# Fitting a minibinder to the loops of a Clostridium protein

How do you grip a surface that is mostly charged side chains and exposed backbone? Polar groups are already comfortable in water, so a binder has to replace the water it displaces with well-aimed hydrogen bonds, while covering whatever greasy patches it can find. That is the problem posed by this site on a DUF1540 domain-containing protein from Clostridium.

The target sequence: MDFYKRVEENLKKICEECKFNGTSQCIPSRCIIGFASNAIRTAKIKGQQTIEDGTKLIPQDDMKVYDENLIAKSIASVCALCKECKENHDENCIVSLVRRSLENTHLKEDIIYPGNILMYLVNVAEQDRAFSEKIRNEYIQIMEEYKKQLHIDKSVIF

The starting design, a 94-residue minibinder: SAEDEFFAELERRVFRFLRQLVREHADELEEEDSDEIGRRFKELFDEVIEEYREELRENPGLPIEYFEAEGKEIAREFFERQLERVRREKAARQ

Computed backbone of the complex, before any changes:
């Protein structure tokens, strides 16, 4: 399973629902989704894992109200990508920056991601239980698909 | 710098607060209204931050919460004026 591609596809779905999509009002550098998409593409294509001072690049003046179901789905795919990466999770990590940018669209406070999805979901639930449950459900679906793909791949080898 | 990091964090906190106000009134706001609110507040708050930088230099012990409280009040007053404008424009279209 290509976790980068899954994140990109989920972010694209958010853009497909955006009223500004395809118009001159779509300015990716002022858009949280534009930031997230560019960051993931950079990580995928260039193999780059960090962005220097990346937190300052997250668009703060993006006031668009995003569909929380699509945001939760996107965060779940980012968490799945993070587990696959197994790299350090500092503030400049592209995967961490993308997750935090998406959190900013819905959540009131910063969320600590301790490298463990279960503890992350507990932290999210302290702010918004329903939103945490949406992320959890999407994450479970992603991981079930991944396990099925691994089973198929092992069957082909033998 | 330390000063730049201080005010980057202040900006994050105040804009996140403004975003929550926008979300709370999403039923009343078109996407164009929300986009304009973000742009106008950025222009306003850039000027406010410059004033806060001078105040911090004169009083280096001031905690970020001191500026955050005032910044959030400015954001609230700004948002209320924008919301009133949007409501008035909708009434005029009726």
């Amino acid at each position: 399973m290509d976790f980068y591609k899954r994140v990109e596809e989920n972010l694209k779905k958010i853009c497909e629902e955006c009223k500004f999509n395809g118009t001159s009002q779509c300015i990716p550098s002022r858009c949280i989704i534009g930031f997230a998409s560019n960051a993931i593409r950079t990580a995928k294509i260039k193999g780059q894992q960090t962005i220097e001072d990346g937190t300052k690049l997250i668009p703060q003046d993006d006031m668009k109200v995003y569909d929380e179901n699509l945001i939760a789905k996107s965060i779940a795919s980012v968490c799945a990508l993070c587990k696959e990466c197994k790299e350090n999770h500092d503030e400049n990590c592209i995967v961490s920056l993308v997750r935090r940018s998406l959190e900013n669209t819905h959540l009131k406070e910063d969320i600590i991601y301790p490298g463990n999805i279960l503890m992350y979901l507990v932290n999210v639930a302290e702010q918004d239980r329903a939103f945490s449950e949406k992320i959890r459900n999407e994450y479970i679906q992603i991981m079930e698909e991944y396990k099925k793909q691994l089973h198929i791949d092992k069957s082909v080898i033998f | 710098s330390a000063e730049d990091e201080f005010f980057a964090e202040l900006e994050r906190r105040v804009f996140r607060f403004l975003r929550q106000l926008v979300r709370e009134h999403a039923d009343e706001l078109e996407e164009e209204d929300s986009d304009e609110i973000g742009r106008r507040f950025k222009e306003l708050f850039d000027e406010v931050i410059e004033e806060y930088r001078e105040e911090l230099r004169e009083n280096p012990g001031l905690p970020i919460e001191y500026f955050e409280a005032e910044g959030k009040e400015i954001a609230r007053e700004f948002f209320e004026r924008q919301l009133e404008r949007v409501r008035r424009e909708k009434a005029a279209r009726q």

The binder presents its first and second helices to the site, and every mutation is made in the binder. Each round is compared with the current lead, the best design up to that point. All structures and binding outcomes here are computed, not measured at the bench.

Round 1. Q: Is complex formation predicted to be favoured or disfavoured by Arg39 to Gly? A: Strongly disfavoured. Arg39, on the second helix, lies against the target's Arg30 despite their shared positive charge. Glycine removes that repulsion, yet the variant cannot be placed reliably on the target. Losing the side chain's contact, or loosening the helix with a flexible residue, may cost more than the relief is worth.

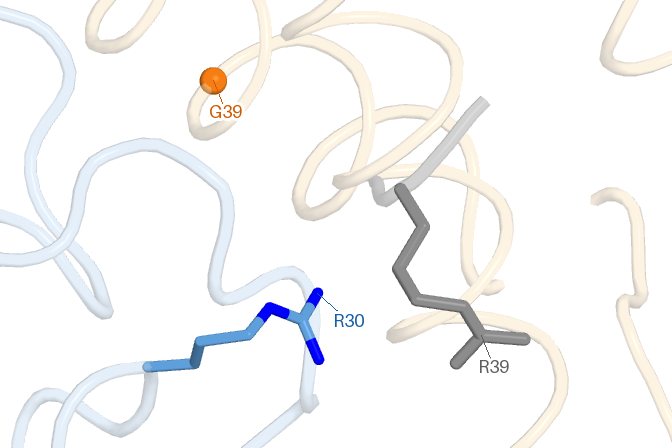
Arg39 to Gly near the target's Arg30, with the variant overlaid on the earlier design's pose, the old side chain in gray, the new in orange and target residues in blue. In every panel, a dashed line is a polar contact in that particular model; the text follows the consensus of the predictions, so the two can differ.

Round 2. Q: Is the Val22 to Met variant a stronger predicted binder than the current lead? A: No, far weaker. Val22, on the first helix, rests against the target's Met63. Methionine is also hydrophobic, but no convincing complex emerges with it. Its longer chain may not fit where compact valine does.

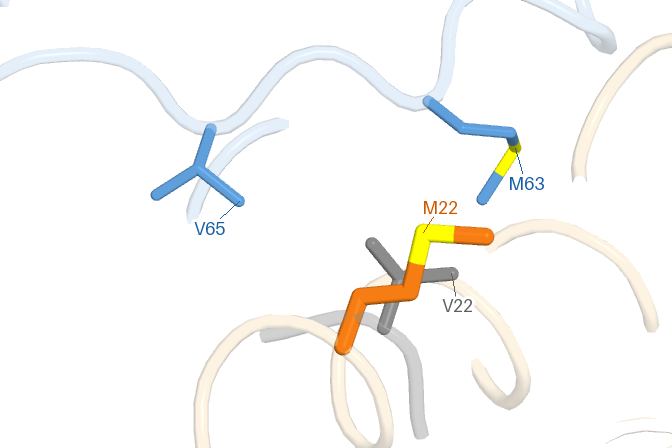
Val22 to Met, with the target's Met63 and Val65.

Round 3. Q: Suppose someone swapped in Phe15 to Met, Arg16 to Lys and Ser34 to Asp. Would that be a predicted upgrade for binding? A: No, a downgrade. Met15 and Asp34 keep their predecessors' neighbours. Lys16 keeps the salt bridge to the target's Asp110 but drops the hydrogen bond to the backbone of Lys108. Elsewhere, the binder's Lys42 gains contact with Asp61 and its Arg19 leaves Thr105. The lost bond is a suspect, but these mutations cannot be judged separately.

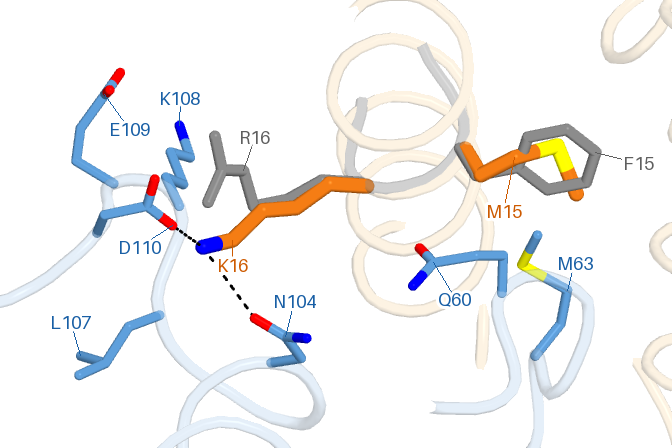
Arg16 to Lys and Phe15 to Met, with target residues including Gln60, Met63, Lys108 and Asp110.

Round 4. Q: What's the predicted binding verdict on Phe15 to Tyr, Leu18 to Ile and Glu31 to Arg? A: Unfavorable: much weaker binding. In the current lead, Phe15 covers the target's Gln60, Asp61 and Met63, Leu18 also meets Met63, and Glu31 lies by Lys19 and Phe20. The variant has no dependable placement. An added hydroxyl, altered branching or a positive charge beside the target's lysine could each be responsible.

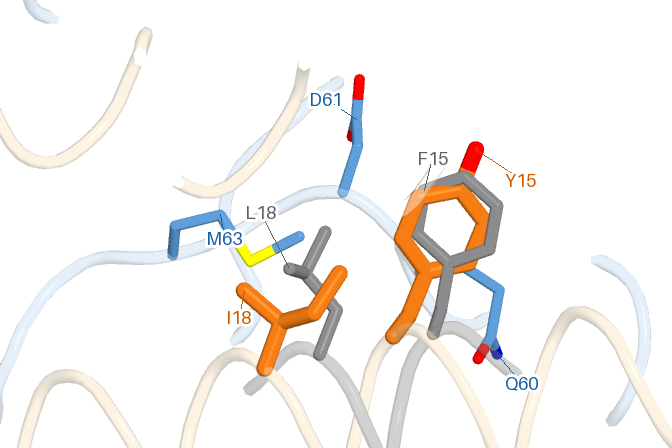
Phe15 to Tyr and Leu18 to Ile, with the target's Gln60, Asp61 and Met63.

Round 5. Q: If Ser34 to Val, Gly38 to Lys and Lys42 to Arg were made, would you expect a stronger or weaker binder? A: Much weaker. Along the second helix, Ser34 contacts the target's Met63, Gly38 grazes Asp61 and Met63, and Lys42 just reaches Asp61. All the replacements are larger, and the modelled complex becomes too uncertain to read. Crowding is plausible, especially where glycine leaves room for the target's loop, but no single culprit is isolated.

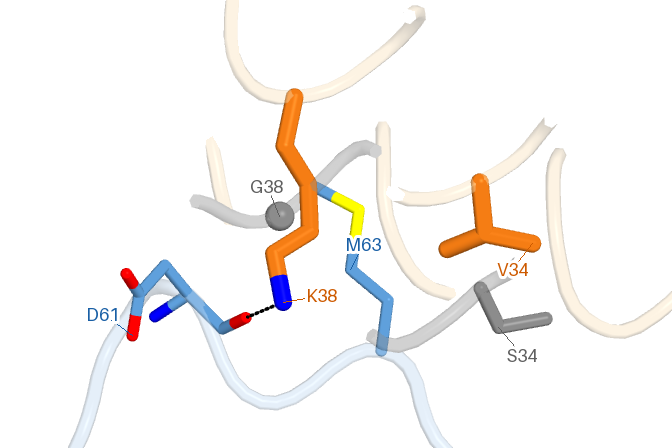
Gly38 to Lys and Ser34 to Val, with the target's Asp61 and Met63.

Round 6. Q: Does the prediction favour or disfavour complex formation with Arg19 to His? A: It disfavours it. From the first helix, Arg19 hydrogen-bonds to the target's backbone at Gln60, Asp62 and Asn104, tying together separate stretches of chain. Histidine bonds only locally, to the backbone of Asp62, Met63 and Lys64. The binder's Arg16 gains bonds and its Arg23 loses one, but the likeliest cost is that histidine is too short to span the gap.

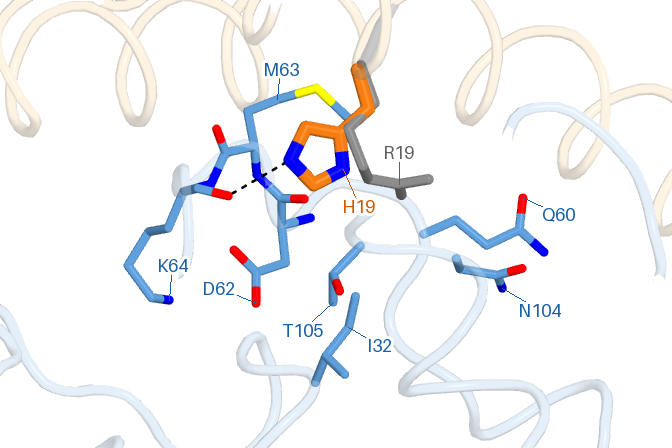
Arg19 to His, with target residues including Gln60, Asp62, Lys64 and Asn104.

Round 7. Q: Is the Glu31 to Ile variant predicted to bind more strongly than the current lead? A: Yes, more strongly. Glu31, on the second helix, touches the target's Lys19 and Phe20 without forming a salt bridge. Isoleucine keeps both and adds Lys64, although the binder's Ser34 eases away from Met63. An aromatic ring and the hydrocarbon stems of lysines probably suit a greasy partner better than a carboxylate. Ile31 is carried forward.

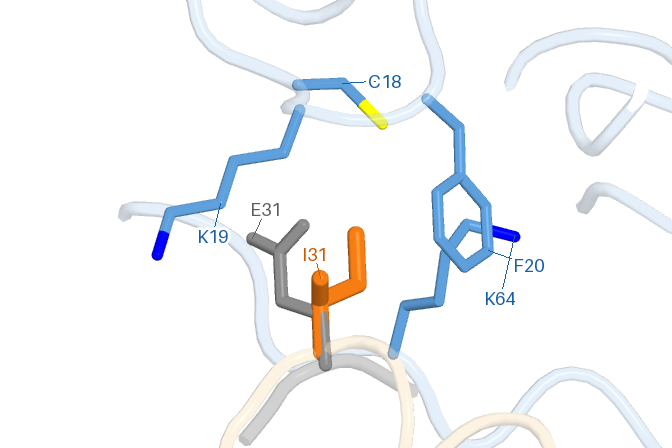
Glu31 to Ile, with the target's Cys18, Lys19, Phe20 and Lys64.

Round 8. Q: Suppose we made Phe15 to Leu, Ile31 to Asp and Ser34 to Leu. Would modelled binding get an upgrade? A: No, a large downgrade. Leu15 loses the target's Asp61 and Asp31 loses Lys64, while Leu34 settles against Met63 and Lys64. The binder's Glu32 and Arg39 also lose contact with the target's Phe20 and Arg30, respectively. The second helix may be sitting less well, though the blame cannot be divided among the mutations.

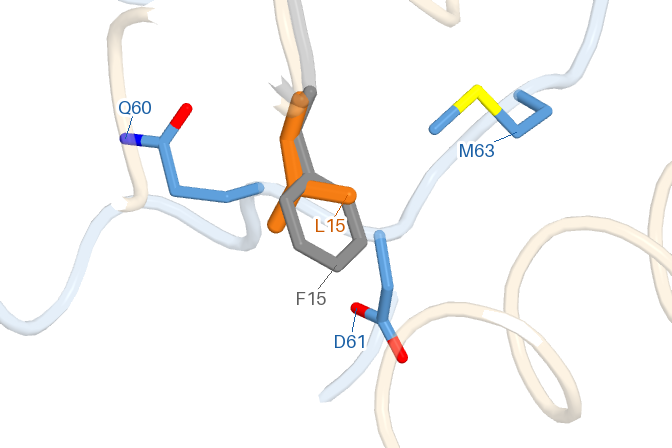
Phe15 to Leu, with the target's Gln60, Asp61 and Met63.

Round 9. Q: What's the computed binding verdict on Arg23 to Thr? A: Unfavorable: far weaker binding. Arg23, on the first helix, lies against the target's His106 and hydrogen-bonds to both its side chain and its backbone. With threonine, no trustworthy binding arrangement is found. Such a short side chain presumably cannot reach the histidine, and it is also less at home in a helix.

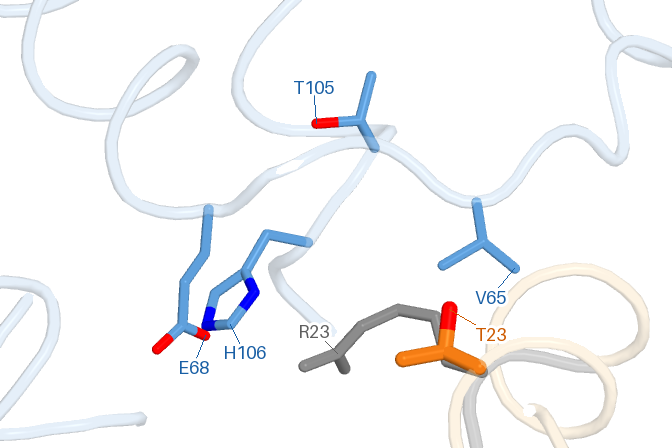
Arg23 to Thr, with the target's Val65, Glu68, Thr105 and His106.

Round 10. Q: If Arg19 to Leu were made, would you call the predicted binder stronger or weaker? A: Much weaker. Leucine still touches the target's Met63 and Thr105, but it cannot replace arginine's hydrogen bonds to the backbone. The binder's Gln20 also loses its bond to the backbone of Leu107. Histidine keeps some backbone bonding and costs less in round 6, which suggests that this position needs hydrogen-bond donors as well as reach.

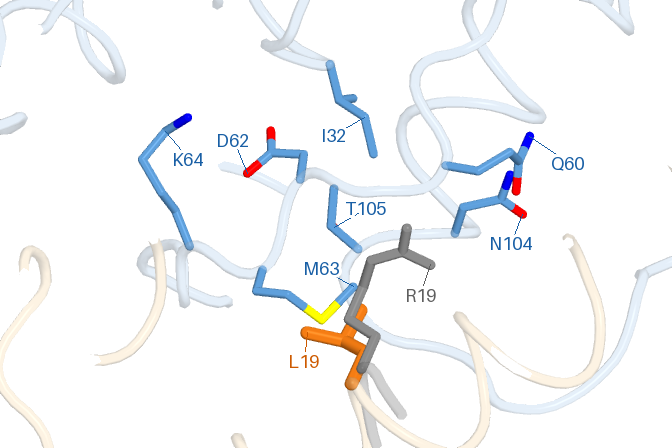
Arg19 to Leu, with target residues including Gln60, Asp62, Met63, Asn104 and Thr105.

Round 11. Q: Is complex formation expected to be favoured or disfavoured by Gln20 to Ile? A: Neither; it is essentially unaffected. In the current lead, Gln20 on the first helix bonds to the target's backbone at His106 and Leu107. Isoleucine gives up those bonds but still leans on Lys108, and the binder's Ser34 regains Met63. Some hydrogen bonds apparently earn little over the water they replace. Gln20 stays.

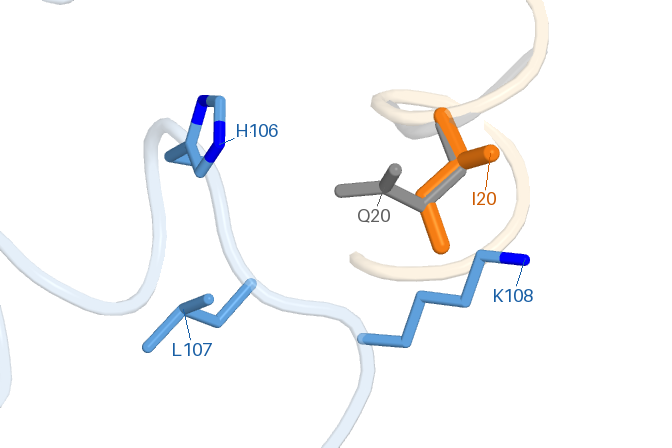
Gln20 to Ile, with the target's His106, Leu107 and Lys108.

Round 12. Q: Is the Arg16 to Lys variant, with no other change, a stronger modelled binder than the current lead? A: No, weaker. On the first helix, either residue touches the target's Lys108 and forms a salt bridge with Asp110. Lysine even adds a hydrogen bond to Asn104, and the binder's Ser34 again meets Met63. The contacts do not explain the decline.

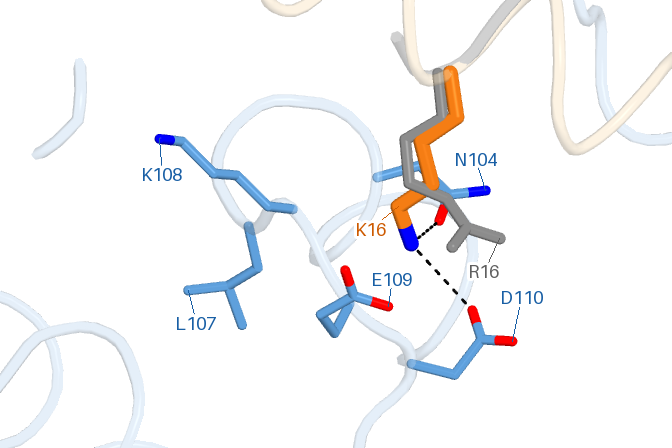
Arg16 to Lys, with the target's Asn104, Leu107, Lys108, Glu109 and Asp110.

Round 13. Q: Suppose someone swapped in Arg16 to Asn. Would that count as a predicted upgrade? A: No, a downgrade. Short, neutral asparagine loses the salt bridge to the target's Asp110 and only brushes Gln60, Asn104 and Lys108. Charge cannot be the whole story, since lysine also falls short. Arginine's length and broad, flat guanidinium group probably matter too.

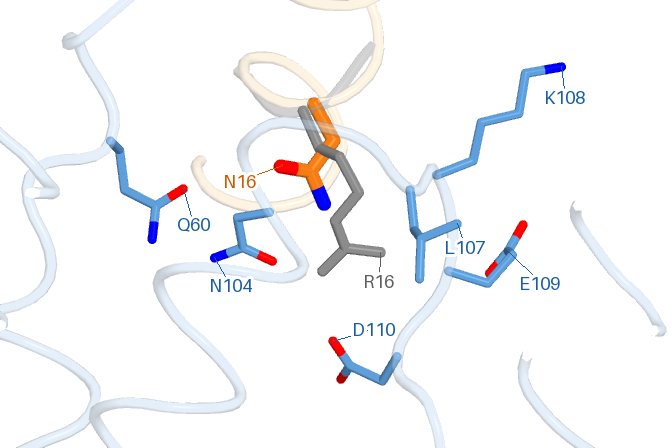
Arg16 to Asn, with target residues including Gln60, Asn104, Lys108 and Asp110.

Round 14. Q: What's the predicted binding verdict on Lys42 to Arg by itself? A: Favorable: stronger binding. Lysine at this second-helix position only skims the target's Asp61, and arginine lightly touches Gln60 and Asp61. The clearer change is at the binder's Arg16, which gains contact with Asn104 and backbone bonds to Leu107 and Glu109. The benefit may therefore be indirect, through a small shift in seating. It also points to the other mutations as the likely trouble in round 5. Arg42 joins the current lead.

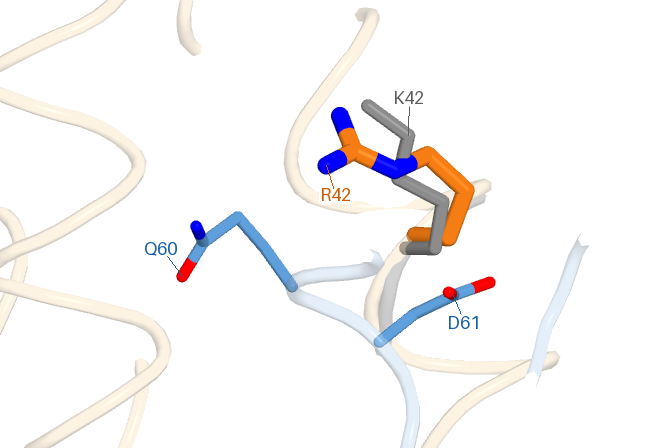
Lys42 to Arg, with the target's Gln60 and Asp61.

Round 15. Q: If Arg16 to Lys were made with Arg42 now in place, would you expect a stronger or weaker binder? A: Weaker. Arg16 now hydrogen-bonds to the target's Asn104 and to the backbone of Leu107, Lys108 and Glu109. Lysine keeps the Asp110 salt bridge but none of those bonds, and the binder's Arg19 and Gln20 lose contacts too. Here a reason is easier to infer: guanidinium spreads its donors across a loop in a way that lysine's compact tip cannot.

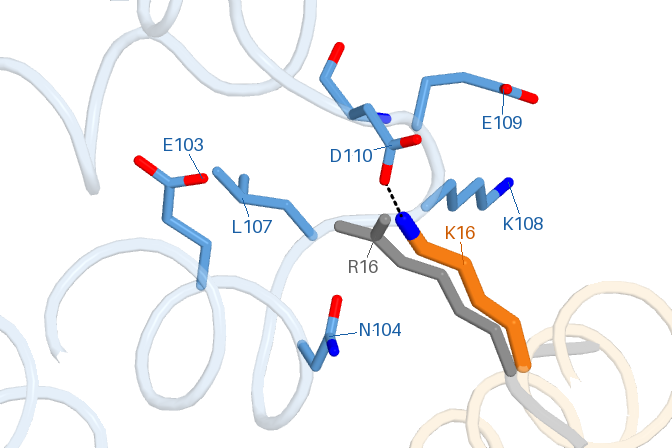
Arg16 to Lys, with target residues including Asn104, Leu107, Lys108, Glu109 and Asp110.

Round 16. Q: Is modelled complex formation favoured or disfavoured by Glu5 to Asp, Phe7 to Glu and Ser34 to Ala? A: Favoured. Early in the first helix, Glu5 sits near the target's like-charged Asp53, whereas Asp5 forms a salt bridge with Lys56. Position 7 has no steady target contact either way. Ala34 keeps serine's contact with Met63 while offering a nonpolar, helix-friendly side chain. The binder's Glu9 ends up near Asp110, a possible cost. No mutation can claim the gain alone, and all three are carried forward.

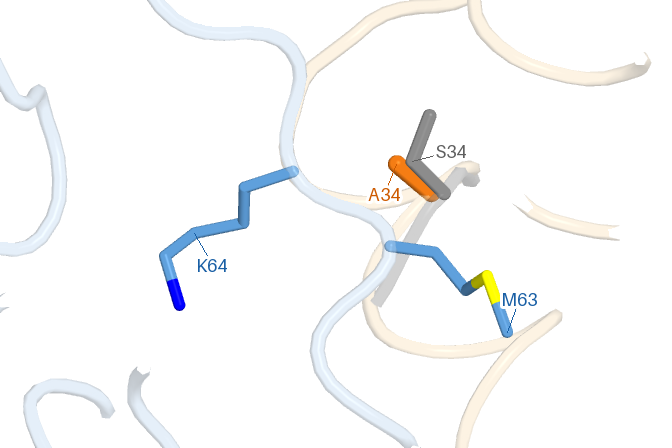
Ser34 to Ala, with the target's Met63 and Lys64.

Round 17. Q: Is the variant with Glu7 to Phe, Ile31 to Asp and Glu50 to Arg a stronger predicted binder than the current lead? A: No, weaker. Positions 7 and 50 stay clear of the target. Asp31 keeps the target's Phe20 but loses Lys19 and Lys64. The binder's Glu32 gains a salt bridge to Lys19, while its Arg16 loses bonds to Asn104 and Leu107. The result fits a hydrophobic preference at 31, although the other mutations may contribute.

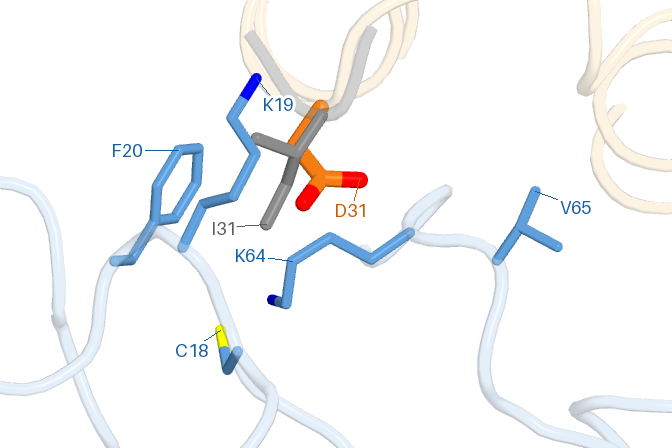
Ile31 to Asp, with target residues including Lys19, Phe20 and Lys64.

Round 18. Q: Suppose we swapped in Arg39 to Tyr. Would predicted binding get an upgrade? A: No, more of a wash. Tyrosine stays against the target's Arg30 and trades charge repulsion for a hydrogen bond. The binder's Arg42 gains a salt bridge to Asp61, and its Glu9 moves clear of Asp110. Why these apparent gains bring no benefit is unclear. Set beside glycine in round 1, the result suggests that a substantial side chain matters more here than its charge. Arg39 stays.

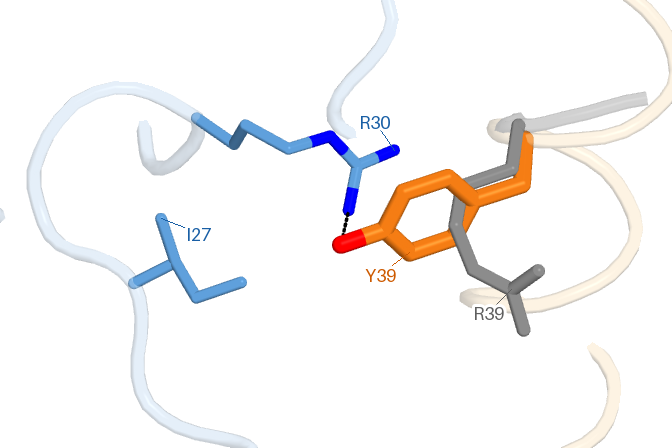
Arg39 to Tyr, with the target's Ile27 and Arg30.

The best design overall comes from round 16 and carries Glu5 to Asp, Phe7 to Glu, Glu31 to Ile, Ser34 to Ala and Lys42 to Arg. It is predicted to bind far better than the starting design, with a confidently modelled interface.

The final sequence: SAEDDFEAELERRVFRFLRQLVREHADELEIEDADEIGRRFRELFDEVIEEYREELRENPGLPIEYFEAEGKEIAREFFERQLERVRREKAARQ

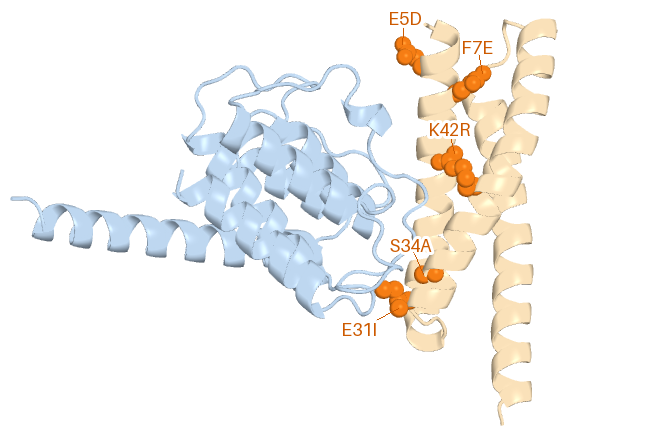
The whole final complex, with the target in pale blue, the binder in pale orange and the side chains that differ from the start as orange spheres.

So what does this target want from a binder? The predictions favor arginines at binder positions 16, 19 and 23, reaching the target's backbone around Gln60 to Asp62 and Asn104 to Glu109, along with the side chains of His106 and Asp110. Every replacement tried at these positions lowers predicted binding, even lysine at 16. Position 20 is more forgiving.

They also favor a close, nonpolar fit around the target's Met63, supplied by the binder's Phe15, Leu18, Val22 and Ala34, though only Val22 is tested alone. On the second helix, they prefer hydrophobic Ile31 against the target's Lys19, Phe20 and Lys64, arginine over lysine at 42, and a large side chain at 39. Asp5 facing the target's Lys56 is promising, but is supported only in combination.

The changes to avoid, on these predictions, are shortening the key arginines, methionine at 22, glycine at 39 and charge at 31. Extra bulk at 34 or 38 also deserves caution, although that evidence comes from combined mutations.